Designing a minibinder against uridine kinase

The target is uridine kinase from Limosilactobacillus reuteri subsp. reuteri.

Target sequence: MSIQQNKRPVVIGVTGGSGSGKTTVSNKIYDQLHGQAIQIINQDTYYNDQSDMTMDERKAVNYDHPLAFDTDFLIKQLTDLRSNKAIEMPVYDYTQYTRSDKTVHVEPTDVIILEGILILDDERLRDLMDIKVYVDTDDDIRIIRRIQRDMVERGRSLDSIITQYLATVKPMYHQFVEPTKRYADIIVPEGGENQVAIDLLSTKIRDILVKRGHTELR

Starting binder: QDPFDNYPPPDDDDDSPAAKLFHKIFGKKGRFTIKEFLEAYKNNPDLRKLMKSKGFNFEDKLQ

Predicted structure:
Amino acid sequence: MSIQQNKRPVVIGVTGGSGSGKTTVSNKIYDQLHGQAIQIINQDTYYNDQSDMTMDERKAVNYDHPLAFDTDFLIKQLTDLRSNKAIEMPVYDYTQYTRSDKTVHVEPTDVIILEGILILDDERLRDLMDIKVYVDTDDDIRIIRRIQRDMVERGRSLDSIITQYLATVKPMYHQFVEPTKRYADIIVPEGGENQVAIDLLSTKIRDILVKRGHTELR
Amino acid sequence: QDPFDNYPPPDDDDDSPAAKLFHKIFGKKGRFTIKEFLEAYKNNPDLRKLMKSKGFNFEDKLQ
């Protein structure tokens, strides 16, 4: 049981297409706010529980579509964190394509970074965010980043990467992800390469933290 | 392994001509930056042919 001090967490949404560099942006914000208690929450752990589906059915799901996510559950848990209540955050098993039986205990922190491709799609989720960041990277650059990462770090073939990109990643980006750019408070071209944008974001986050009575950063 | 882009288990072997070309250009570890990829695309007709055969044209990105 925690004692409420009326210090609401600062919630930062970081979105962008697959391969945009959104994770780099999230990590740089985390690093620049050294000394604050920060939690990064990934939308990808909130994919739907699919334990009632066959493996073939699970593999056929379009994981780049808004309906693939358990958005109601994410909203519930983010609301709890914003109210300074701890959560049991889901863990997703990517080898079984469904939610794991395990959870991760997450205490409320001064800053919450919510990262995901579709976090700006649902208005209820947007309403929980203090700052909405869209990482804007050209399709052609995004596929180059996916090739490098997925071949080197994930052992995928070029054909597999390109097939997935052309079949779902790119079409779903243009249909569902890119239109959410209109809801962003800040648009960051080139992701992690834009240190000026990262500095501005960090400054604004510190300003909100001070106004909400959180411990001042050194 | 970061699975944020939700994707399938690694392929076991990639002995394809495409994989061999990438290893020839970028080495067996396959690490490259955006700039290095575009430079290779500019200077290597086989890479241009490969990427164009997959539906990609990076001519607009060359400087």

Every structure and every effect on binding described here is computed, not measured.

1. We begin with F4->Y, D60->K and K61->R in the binder. F4 rests against target D44, D60 has no stable partner, and K61 forms salt bridges with target D138 and D140 while touching I141. Predicted affinity rises, making this the current lead. Y4 lies against target Y94 and R154, K60 grazes target D140, and R61 keeps the bridges. Extra positive charge near these aspartates plausibly helps, though no edit is isolated.

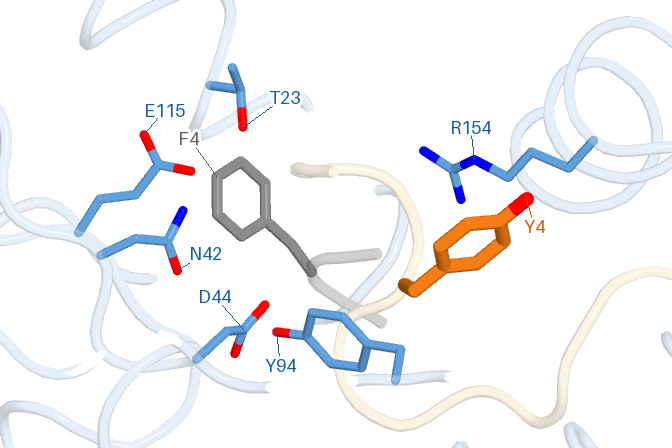
F4->Y near target D44, Y94 and R154, with the old side chain gray, the new one orange and target residues blue. Dashes in these pictures mark polar contacts in a single prediction; the description keeps to bonds found in a majority of the models.

2. Next come D11->N and K60->R. Loop residue D11 hydrogen-bonds to target G155 and S157, while K60 only brushes target D140. The pair is predicted to be harmless, without gain, and the lead stands. N11 loses those bonds, while R60 bridges to target D138 and D140. The effects may cancel, or both may be small.

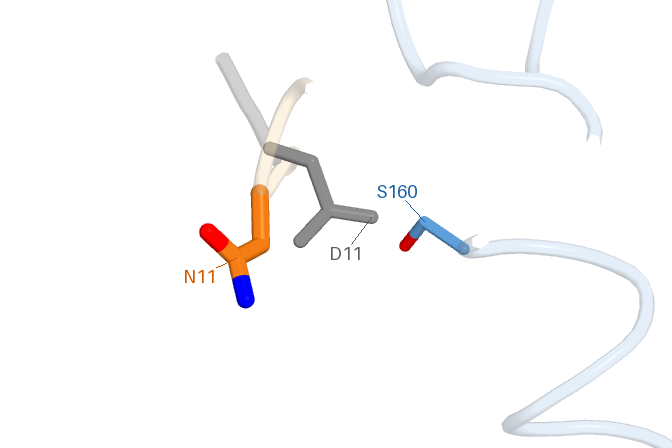
D11->N near target S160, with the old binder overlaid on the new pose.

3. This variant combines Y7->H, D14->M and F32->T, all in loops. Y7 touches target R146 and R154, D14 meets target S157 and L158, and F32 covers target I147 and Q148. It ranks worse and is dropped. The binder shifts, H7 hydrogen-bonds to target R156 and Q164, and T32 bonds to target Q148 but leaves I147. Trading an aromatic ring for small, polar threonine may cost useful packing.

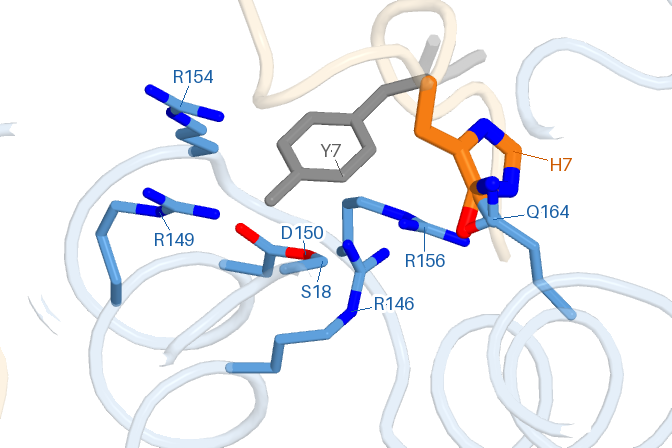
Y7->H among target R146, R154, R156 and Q164.

4. Now take Y4->F, D11->S, K54->F and R61->K. Y4 contacts target Y94 and R154, and D11 bonds to target G155 and S157. K54, in helix 3, pairs with target D159, and R61 with target D138 and D140. Predicted affinity falls sharply. In a shifted pose, F4 sits among target tyrosines, F54 touches target I162 but cannot pair with D159, and K61 bridges only to target D138. Lost charge pairing is a plausible cause.

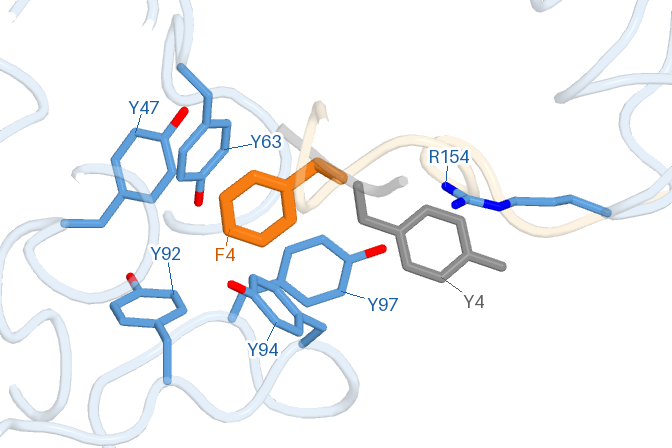
Y4->F among target Y47, Y63, Y92, Y94 and Y97.

5. The edits here are Q1->I and F37->W. Q1 touches target Y94, and F37, in helix 2, leans on target I144. They are predicted to be tolerated, leaving the lead unchanged. I1 finds no lasting partner, and W37 still meets target I144, so the larger ring seems to add little.

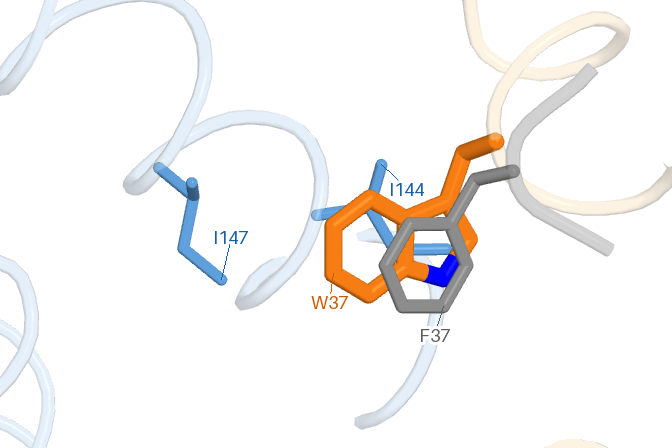
F37->W beside target I144 and I147.

6. Consider K29->R and F56->L, both in loops. K29 skims target V152, while F56 sits against target I143, I162, Y165 and L166. The pair is expected to enhance affinity and joins the current lead. R29 remains peripheral. L56 keeps all those partners except Y165, and binder L38 reaches target I144, although binder D11 loses its hydrogen bonds. Leucine may let this hydrophobic face settle better, but it is not tested alone.

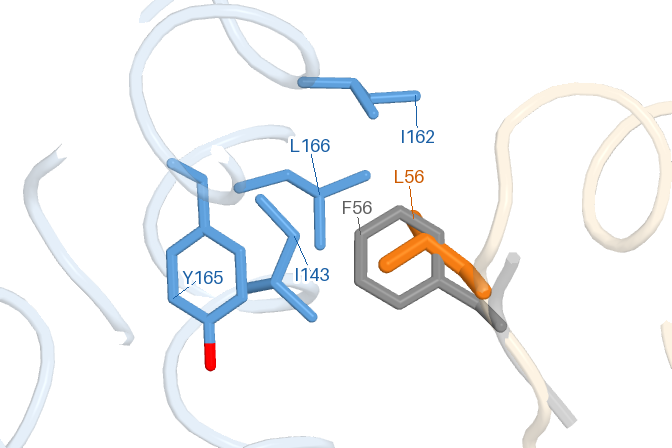
F56->L against target I143, I162, Y165 and L166.

7. We turn to Y4->D, N6->K, P10->S and K60->R. In this lead, Y4 grazes target Q164, N6 touches target Y94, P10 meets target G155, and K60 brushes target D138 and D140. Predicted affinity hardly moves, so the lead stays. The pose shifts, with salt bridges from D4 to target R154, K6 to target D44, and R60 to target D138 and D140. Repulsion may offset them, since D4 nears target E153 and K6 nears target K22.

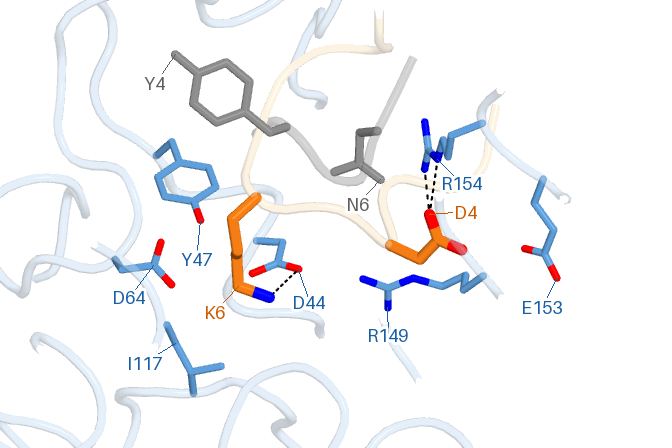
N6->K and Y4->D near target D44, E153 and R154, with the old binder overlaid on the new pose.

8. Next are P3->Y, D5->E, P9->K and F22->M. P3 touches target Y47 and Y94, D5 bridges to target R154 and R156, and P9 has no steady partner. F22, in helix 1, covers target I147, M151 and L158. The variant ranks level with the lead and is not kept. The binder shifts, Y3 hydrogen-bonds to target D64 and Q164, and E5 pairs with target R154. M22 retains target M151 and L158, suggesting that methionine can stand in for the ring.

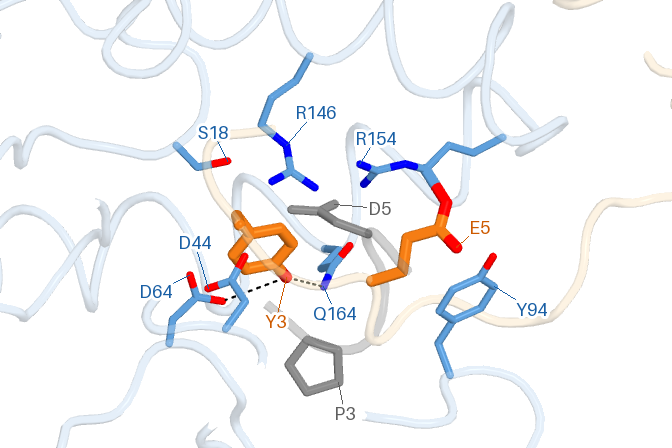
P3->Y and D5->E near target D64, R154 and Q164, with the old binder superimposed.

9. P3->Y and D5->E return, now with A18->S. P3 and D5 start from the same contacts, and A18, in helix 1, lightly touches target L158. The set is predicted to be harmless but no improvement. Y3 now meets target T45, Y92 and Y94, E5 bridges to target K22 and R149, and binder S18 stays marginal. Such changeable partners suggest that the binder's N-terminal tail has no single seat.

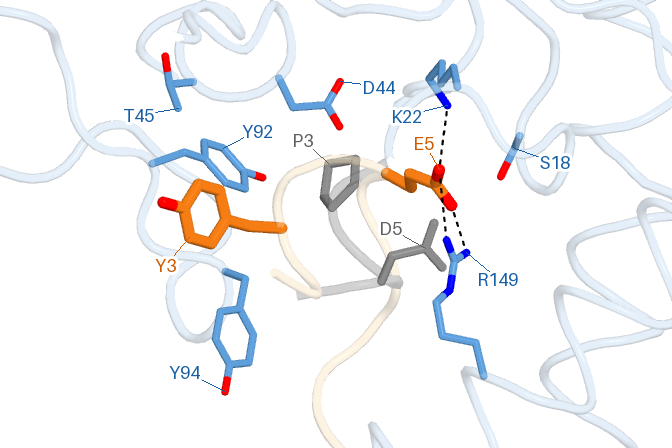
D5->E and P3->Y near target K22, Y94 and R149, with the old binder superimposed.

10. This variant carries D2->N, G55->L and L56->I. D2 grazes target D44, G55 grazes target L166, and L56 nestles against target I143, I162 and L166. It ranks slightly worse. N2 hydrogen-bonds to target D64, L55 gains little, and I56 loses target I143. Isoleucine branches closer to the backbone than leucine and may fit less well.

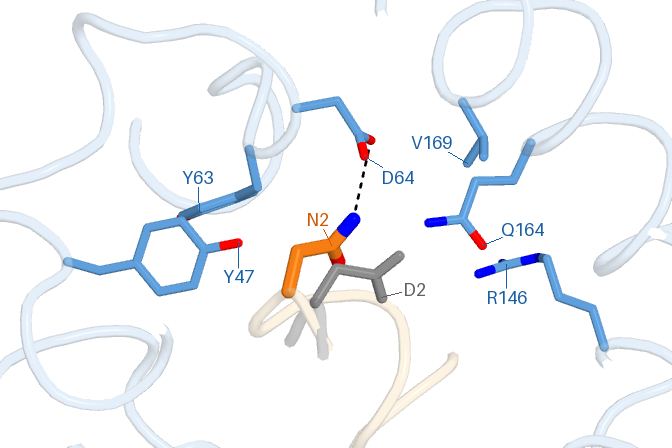
D2->N near target Y47, Y63 and D64.

11. Now we have Q1->N, D14->S, F32->L and F58->Y. Q1 makes only glancing contacts, D14 touches target S157, F32 covers target I147 and Q148, and loop residue F58 lies on target D140, I143 and I144. The edits are expected to reduce affinity greatly. The pose shifts, N1 and S14 lack stable partners, and L32 loses target I147. Y58 bonds to the backbone of target D140 but leaves I143. Disturbed hydrophobic packing at either phenylalanine site could be responsible.

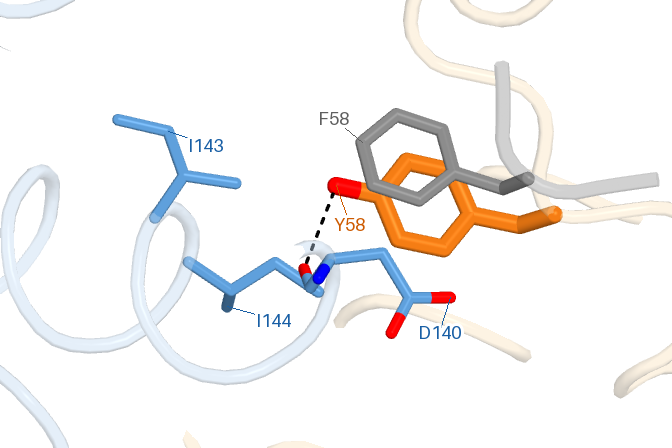
F58->Y beside target D140, I143 and I144.

12. Here P3->Y, D5->E and F22->M come with I34->V. P3 meets target Y47 and Y94, and D5 pairs with target R154 and R156, close to the like charge of D150. F22 covers target I147, M151 and L158, while I34, in helix 2, touches target I141, I144 and R145. The combination is predicted to be advantageous and becomes the current lead. Y3 makes only faint contact, E5 bridges to target R149, M22 keeps target M151 and L158, and V34 retains isoleucine's partners. Comparison with variant 8 hints at valine, but that variant also changed P9, and the contacts do not explain the gain.

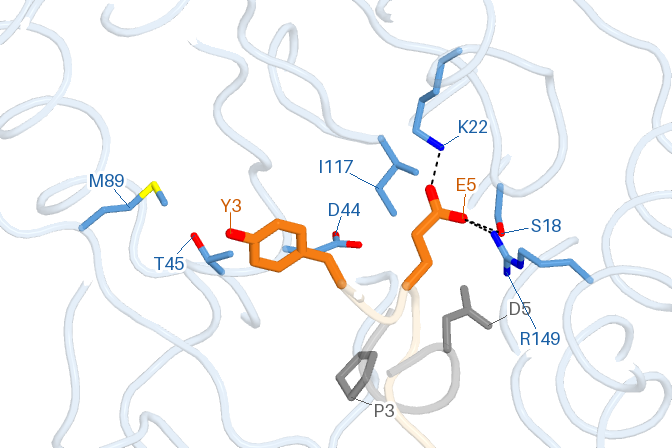
D5->E and P3->Y near target K22, D44 and R149, with the old binder superimposed.

13. Take Y4->W and K54->V. Y4 rests on target R154, while K54 pairs with target D159 and touches I162. The edits are predicted to be very damaging. In a shifted pose, W4 spreads across target D44, T45, Y47, Y92 and Y94. V54 keeps target I162 but loses the salt bridge, and binder L56 slips off I162. The echo of variant 4 suggests that lysine anchors this region, though position 4 changes both times.

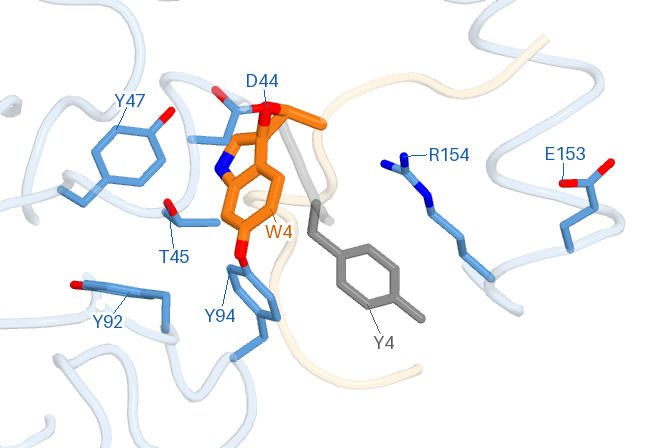
Y4->W among target D44, Y47, Y94 and R154.

14. The next set is Y3->P, Y4->F, L56->V and R61->K. Y3 brushes target D44 and R154, Y4 touches target R154, L56 contacts target I143 and I162, and R61 bridges to target D138 and D140. Predicted affinity falls. P3 and F4 make backbone hydrogen bonds, but V56 trades target I143 for L166, and K61 loses the bridge to target D140. Valine may be too short, and lysine may span the aspartates less well than arginine's broad charged group.

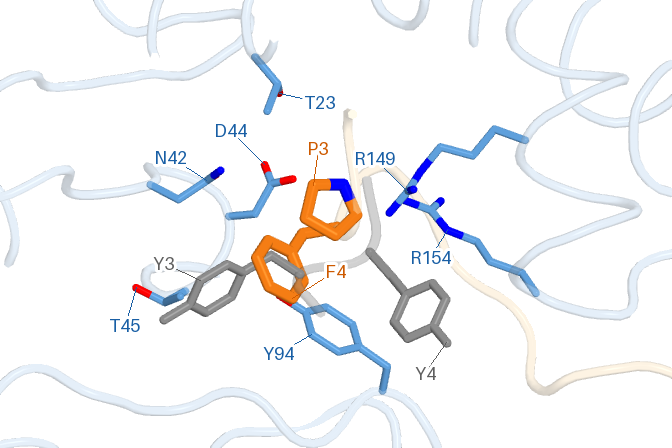
Y4->F and Y3->P near target N42, D44, Y94 and R154.

15. We move to Y4->T and M22->F. Y4 lies against target R154, and M22 against target M151 and L158. Predicted affinity is essentially unchanged, and the lead holds. The binder shifts, T4 hydrogen-bonds to target R146 and R154, and F22 regains target I147, while binder L56 loses target I143. Position 22 appears to accept either hydrophobic side chain.

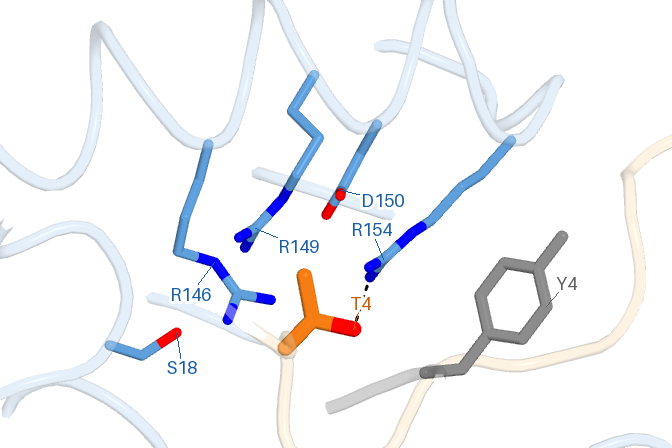
Y4->T near target R146, R149 and R154, with the old binder superimposed.

16. Now consider A18->S, G30->L and E39->K. A18 skims target L158, loop residue G30 skims target Q148 and V152, and E39, in helix 2, has no steady partner. These are predicted to be tolerated, without advantage. L30 settles on target M151 and V152, but binder R31 loses V152 and binder F32 loses target I147. The leucine may simply replace packing its neighbours supplied.

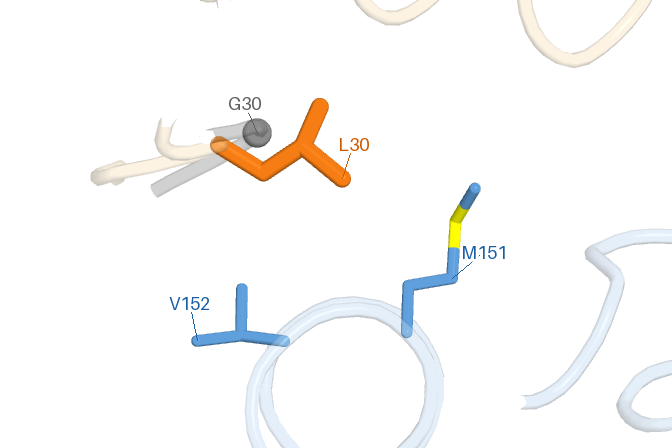
G30->L beside target M151 and V152.

17. This variant edits the tail with Y4->V, N6->Y and P10->Q. Y4 touches target R154, N6 has no stable contact, and P10 grazes target G155. It is predicted to be harmful. V4 moves to target Y47, Y63 and Y94, Y6 bonds to the backbone of target K59 and A60, and Q10 is unengaged. The pose shifts and binder R31 leaves target V152, so the new tail contacts may compromise the fit elsewhere.

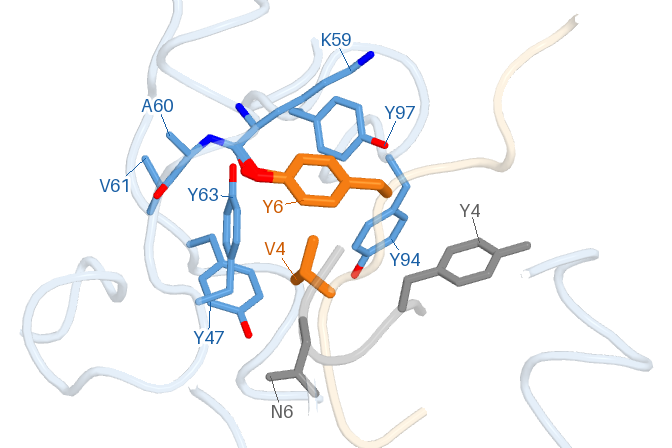
Y4->V and N6->Y near target Y47, K59, A60, Y63 and Y94.

18. Here the edits are E5->N and F58->R. E5 pairs with target R149, and F58 lies across target D140, I143 and I144. The variant ranks far worse. It cannot be placed reliably on the target, so there are no new contacts to read. A charge forced against the isoleucines is a likely problem, although removing the glutamate may contribute.

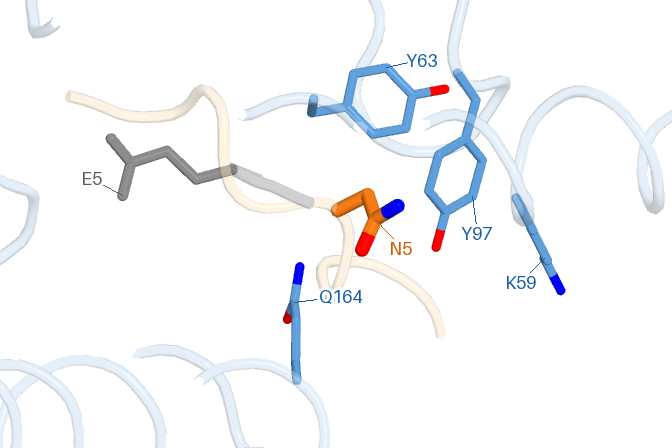
E5->N near target K59, Y63, Y97 and Q164, with the old binder overlaid on the new pose.

The best design overall is variant 12, which ranks far better than the start and has a confidently predicted interface. It carries P3->Y, F4->Y, D5->E, F22->M, K29->R, I34->V, F56->L, D60->K and K61->R.

Final binder: QDYYENYPPPDDDDDSPAAKLMHKIFGKRGRFTVKEFLEAYKNNPDLRKLMKSKGLNFEKRLQ

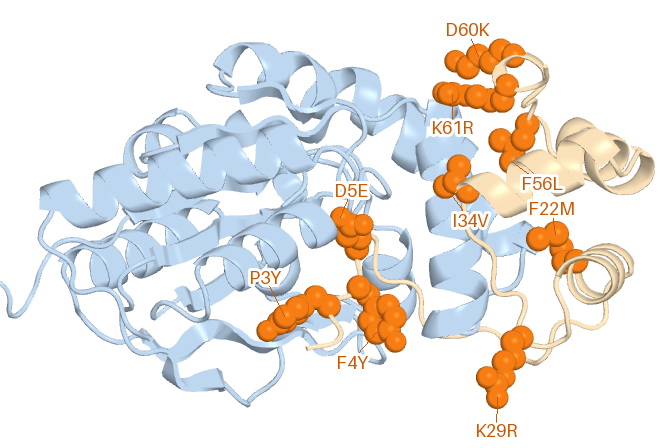
The final complex, with the target pale blue, the binder pale orange and side chains that differ from the start as orange spheres.

What does this target want? The predictions favor hydrophobic cover for its helices, bordered by positive charges, although grouped edits make each assignment an inference. On the binder, that means phenylalanine at 58 against target I143 and I144, phenylalanine at 32 against target I147 and Q148, and leucine at 56 against target I143 and I162. Binder V34, L38 and an aromatic residue at 37 gather around target I144. Methionine or phenylalanine at 22 joins binder L50 and M51 around target L158.

At the edges, the predictions favor lysine at 54 for target D159 and arginine at 61 for target D138 and D140. Binder Y4 and E5 meet target R154 and R149, but the tail changes partners readily, and more contacts there need not raise predicted affinity. The choices to avoid are those that accompany predicted losses at the main anchors: a hydrophobic residue at 54, lysine at 61, isoleucine or valine at 56, a smaller side chain at 32, and a hydroxyl or charge at 58.